Engineer: A glutamine on one of the target's helices sits where the antibody's heavy and light chains both reach it. The target is a DUF3343 domain-containing protein from Heliomicrobium, possibly just one domain: MITFLSPQEAMAAEDRLKAETICCLVVPTPRELGEGCGLSIRIFPGDVERCRGVLGKGSIKARFYAWNGQTAHWREIFGEKPLHLLPGREKC

The starting antibody Fv is: VH: EVQLVESGPGLVQPSQSLSITCTVSGFSLTDYAVHWVRQSPGKGLEWLGVILSLGFTFYNAAFISRLSITKDNSKSQVFFKMNSLQPNDTAVYYCDRALKGGFYIEYWGQGTLVTVSA VL: DVLMTQSPLSLPVSLGDQASISCRSSQTLELSDGSSAVEWYLQKPGQSPKLLIYKASNRAYGVPDRFSGSGSGTDFTLKISRVEAEDLGVYYCFQSFQFPLTFGGGTKLEIK

Analyst: That glutamine is Gln8. Target residues carry no prefix, H: and L: mark the antibody chains, and numbering is sequential along each chain. All structures and binding effects here are computed from modelled interfaces, not measured. The baseline is the best design so far.

Engineer: H:Gly102 in CDR-H3 grazes Gln8 and Met11. Which way does predicted affinity move with H:Gly102 to Arg?

Analyst: Essentially nowhere, so the baseline stands. Arginine only brushes those residues and Ala12. H:Phe103 gains packing on Leu39 and H:Tyr104 on Gln8, while L:Ser96 loses its Gln8 packing; the changes may offset each other.

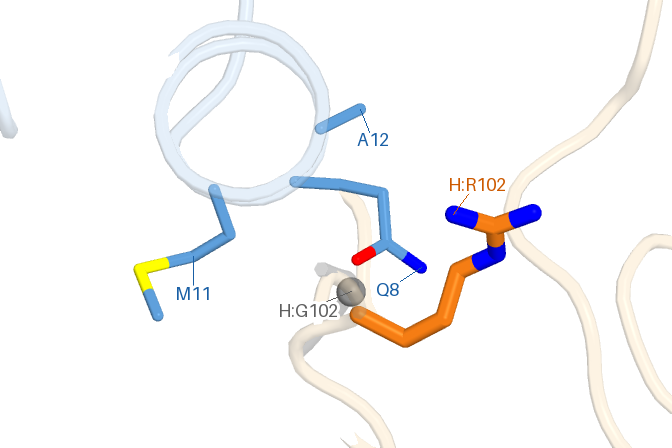
H:Gly102 to Arg near Gln8, Met11 and Ala12, with the old residue gray, the new orange and the target blue. Each close-up shows one of several predicted models, with close polar atoms joined by dashes; only those that persist from model to model count as bonds in the text.

Engineer: L:Ser32 in CDR-L1 hydrogen-bonds to Glu9 and the backbones of Ser59 and Lys61. Would L:Ser32 to Asn, with H:Gly102 to Asn, bind any differently?

Analyst: Yes, far more weakly in the prediction, with no reliable pose. Asparagine may be too long for serine's hydrogen-bond network, though either mutation could be responsible.

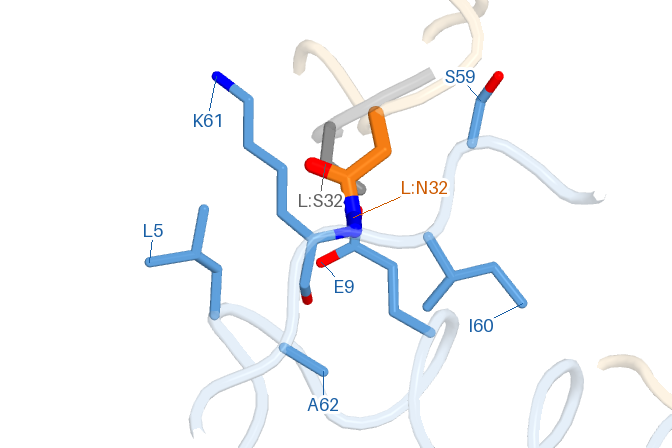
L:Ser32 to Asn beside Glu9, Ser59 and Lys61.

Engineer: H:Gly101 makes a backbone-to-backbone hydrogen bond with Ala12. Is H:Gly101 to Leu a gain-of-affinity mutation?

Analyst: No, it reduces predicted affinity, and the pose becomes uncertain. Having no side chain probably lets glycine lie close against the helix.

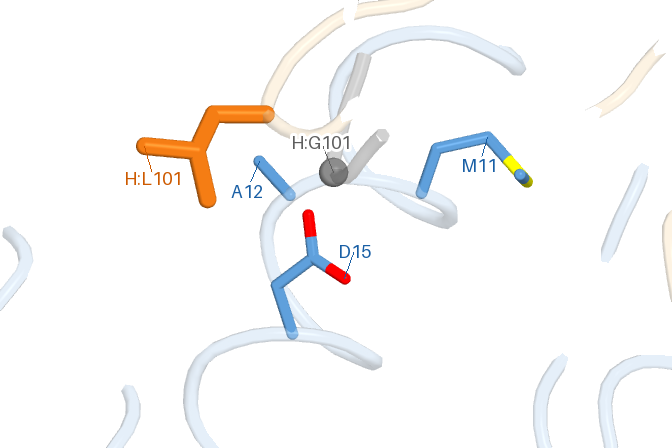
H:Gly101 to Leu beside Met11, Ala12 and Asp15.

Engineer: H:Phe103 packs against Pro7, Gln8 and Met11, while L:Glu39 skims Gln8. Does H:Phe103 to Tyr, with L:Glu39 to His, strengthen binding?

Analyst: No, modelled binding weakens, and no dependable pose emerges. A hydroxyl may suit that largely nonpolar patch poorly, but the histidine could also be the cause.

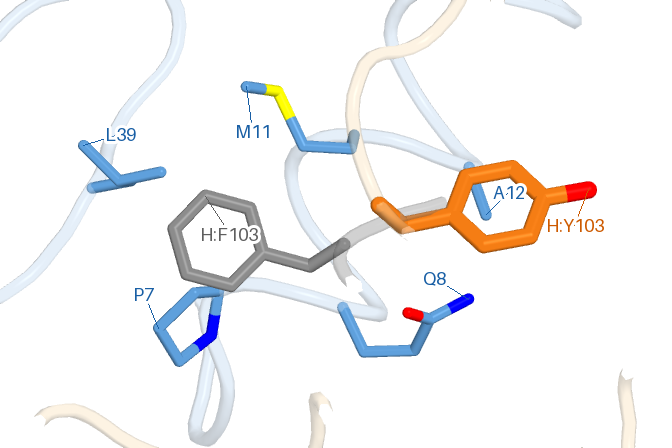
H:Phe103 to Tyr among Pro7, Gln8, Met11 and Leu39.

Engineer: H:Leu52 in CDR-H2 rests on Leu39. True or false: H:Leu52 to Lys, with H:Gly101 to Phe at the Ala12 contact, changes binding very little.

Analyst: False; predicted binding deteriorates sharply, leaving the pose unresolved. Charge against a leucine and bulk against the helix are both plausible costs.

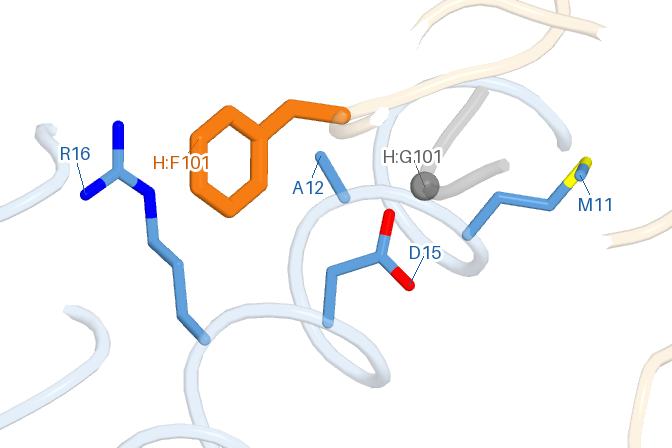
H:Gly101 to Phe near Met11, Ala12, Asp15 and Arg16.

Engineer: Where does affinity go with H:Gly102 to Ser, beside Gln8 and Met11, plus L:Ser32 to Phe, at the Glu9 contact?

Analyst: Steeply downward in the model, which cannot settle on a pose. Phenylalanine lacks serine's hydrogen-bonding hydroxyl, a likely contributor, although the mutations are not separated.

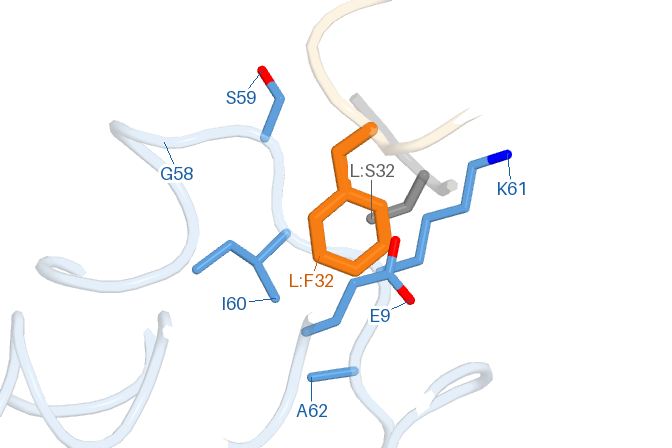
L:Ser32 to Phe near Glu9, Ser59 and Lys61.

Engineer: H:Phe56 covers Val27 and Pro28. Would H:Phe56 to Val, with L:Ser32 to Tyr beside Glu9, bind differently?

Analyst: Yes, much more weakly by prediction, again without a trustworthy pose. Valine offers less surface for covering the strand, and tyrosine holds its hydroxyl much farther out than serine. Either could hurt.

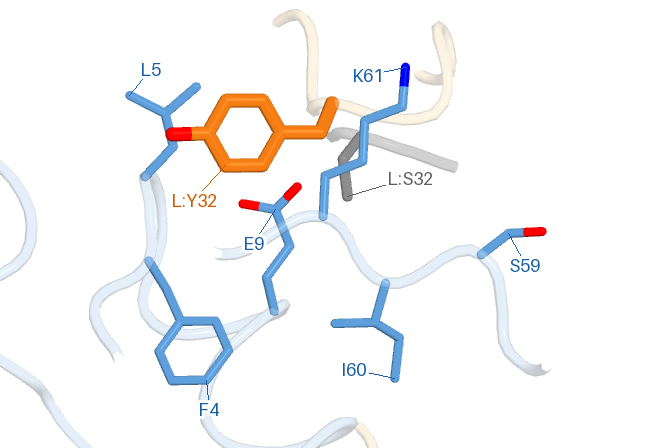
L:Ser32 to Tyr near Glu9, Ser59 and Lys61.

Engineer: Does H:Phe103 to Ala alone, removing the ring from Pro7, Gln8 and Met11, count as a gain in affinity?

Analyst: No, computed affinity falls heavily and the binder's placement is unclear. A methyl group presumably cannot fill the ring's space, suggesting that this residue anchors the interface.

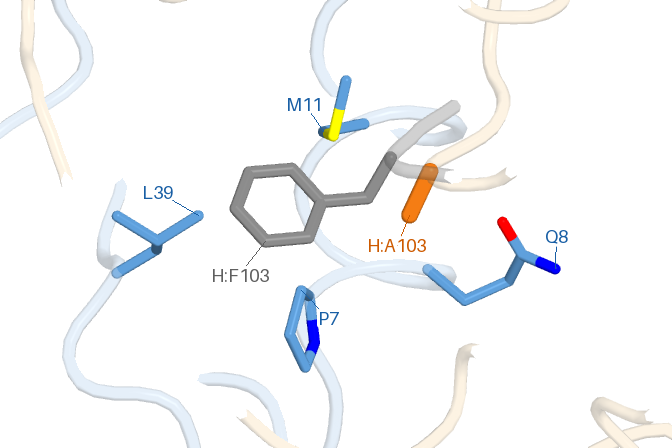
H:Phe103 to Ala facing Pro7, Gln8, Met11 and Leu39.

Engineer: H:Ala33 in CDR-H1 has no consistent contact, and L:Ala37 just reaches Gln8. Does H:Ala33 to Leu, with L:Ala37 to Ser, strengthen binding?

Analyst: Yes, predicted binding strengthens, and this mutant becomes the baseline. Leucine packs on Met11, while serine still only grazes Gln8. H:Phe58 picks up Gly38, though L:Ser96 loses its hold on Gln8 and L:Phe99 its packing on Cys37. Covering the hydrophobic methionine is a plausible benefit, but neither mutation is isolated.

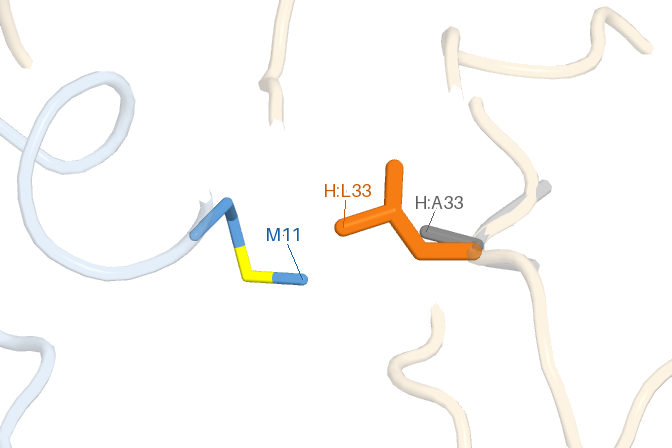
H:Ala33 to Leu beside Met11.

Engineer: L:Phe99 in CDR-L3 now packs on Pro7. True or false: L:Phe99 to Tyr, with H:Gly102 to Arg near the helix, matters little.

Analyst: False; modelled binding deteriorates greatly, with no convincing pose. Arginine was tolerated earlier, which casts suspicion on the added hydroxyl, but the baseline has changed since.

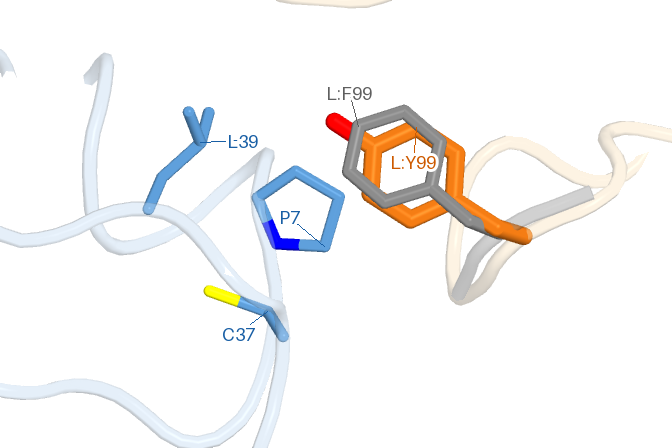
L:Phe99 to Tyr near Pro7, Cys37 and Leu39.

Engineer: H:Gly102 lightly touches Gln8, Met11 and Ala12. Which way does affinity move with H:Gly102 to Ser alone?

Analyst: Downward, by prediction. Serine brushes Gln8 and Met11, H:Tyr104 packs on Gln8, and L:Ser37 and L:Ser96 gain hydrogen bonds to it. Those added contacts do not explain the decline.

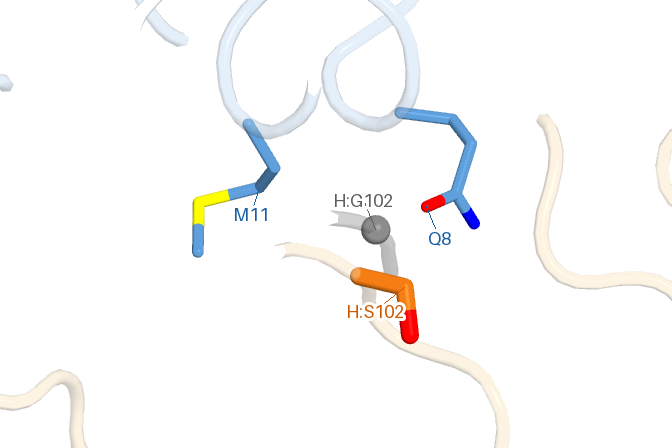
H:Gly102 to Ser beside Gln8 and Met11.

Engineer: Would L:Phe99 to Met, replacing the ring against Pro7, bind any differently?

Analyst: Yes, more strongly in the model, making it the baseline. Methionine only skims Pro7 and Cys37, so contacts offer little explanation. Its flexible nonpolar chain may fit more easily than a rigid ring.

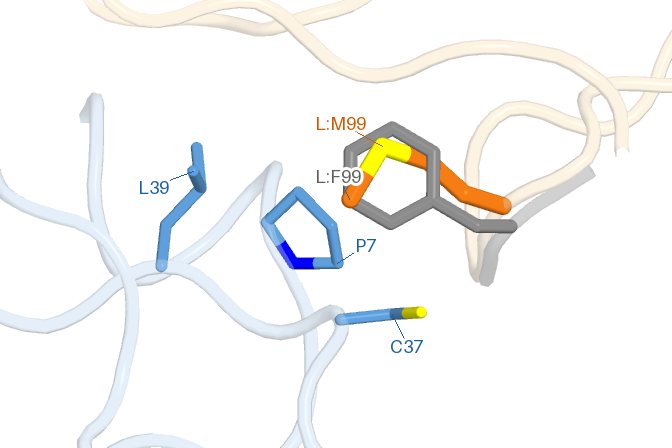
L:Phe99 to Met near Pro7, Cys37 and Leu39.

Engineer: H:Tyr104 makes only glancing contact with Gln8. Is H:Tyr104 to Leu a gain-of-affinity mutation?

Analyst: No, predicted affinity is about unchanged, so tyrosine stays. Leucine hydrogen-bonds to Gln8 through its backbone, and the side chain seems to matter little.

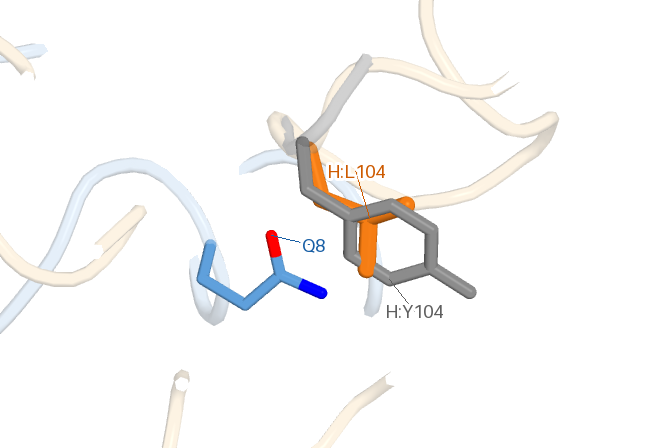
H:Tyr104 to Leu beside Gln8.

Engineer: L:Glu30 brushes Leu5, and L:Asp33 brushes Glu9 and Ser59. Does L:Glu30 to Ile, with L:Asp33 to Gln, strengthen binding?

Analyst: No, computed binding gets far weaker. Isoleucine makes no lasting contact, while glutamine packs on Ser59 and hydrogen-bonds to the Gly58 backbone. The contacts hardly explain this; losing two negative charges on the loop that meets Lys61 might.

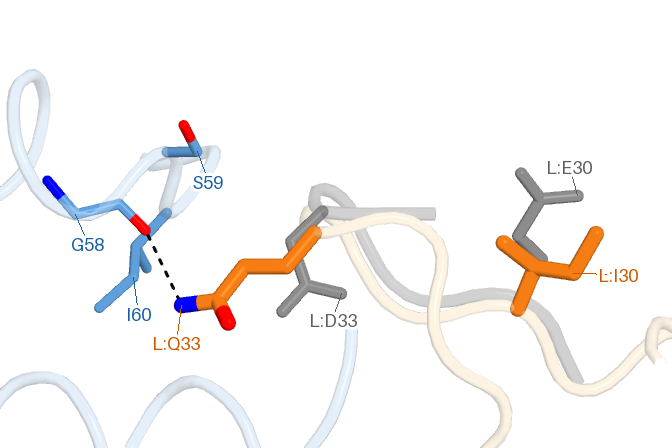
L:Glu30 to Ile and L:Asp33 to Gln, with Gly58, Ser59 and Ile60.

Engineer: H:Ala98 and H:Leu99 in CDR-H3 have no steady contact with the target. True or false: H:Ala98 to Pro, with H:Leu99 to Ser, changes binding very little.

Analyst: False; predicted binding improves, and both are kept. Neither new residue makes a steady contact, but H:Lys100 now packs on Asp15 and L:Met99 on Cys37. The pair may reshape or stiffen the loop, presenting lysine to the acidic side chain.

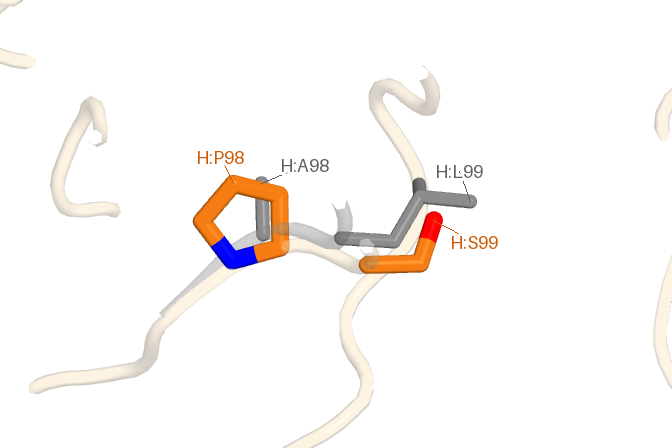
H:Ala98 to Pro and H:Leu99 to Ser, with the old binder laid onto the new pose and no target residue close enough to draw.

Engineer: Which design is best overall?

Analyst: That mutant, carrying H:Leu33, H:Pro98, H:Ser99, L:Ser37 and L:Met99. It is predicted to bind far better than the start, with a confidently modelled interface: VH: EVQLVESGPGLVQPSQSLSITCTVSGFSLTDYLVHWVRQSPGKGLEWLGVILSLGFTFYNAAFISRLSITKDNSKSQVFFKMNSLQPNDTAVYYCDRPSKGGFYIEYWGQGTLVTVSA VL: DVLMTQSPLSLPVSLGDQASISCRSSQTLELSDGSSSVEWYLQKPGQSPKLLIYKASNRAYGVPDRFSGSGSGTDFTLKISRVEAEDLGVYYCFQSFQMPLTFGGGTKLEIK

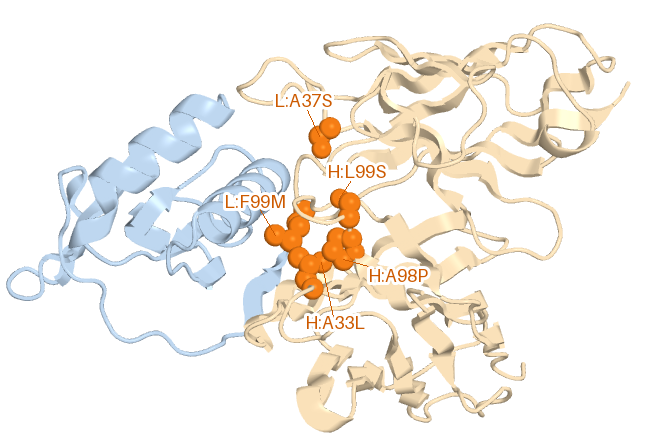
The final complex, with the target pale blue, the binder pale orange and side chains that differ from the start as orange spheres.

Engineer: What does this target want from a binder?

Analyst: The predictions favor broad nonpolar coverage, with H:Phe103 over Pro7, Gln8, Met11 and Leu39, H:Leu33 on Met11, and flexible L:Met99 against Cys37 and Leu39. H:Leu52, H:Leu54, H:Phe56 and H:Phe58 cover the strands, while L:Leu31 and L:Phe97 pack around Leu5, Ser6, Gln8 and Glu9. The favored polar contacts are H:Gly101's backbone bond to Ala12, small L:Ser32 bonding to Glu9 and Lys61, and a salt bridge from H:Lys100 to Asp15.

They argue against shrinking H:Phe103, adding bulk at H:Gly101 or putting serine at H:Gly102. Less certainly, because these mutations came in pairs, they discourage enlarging L:Ser32, adding hydroxyls or charge to the nonpolar contacts, and removing the acidic residues of CDR-L1.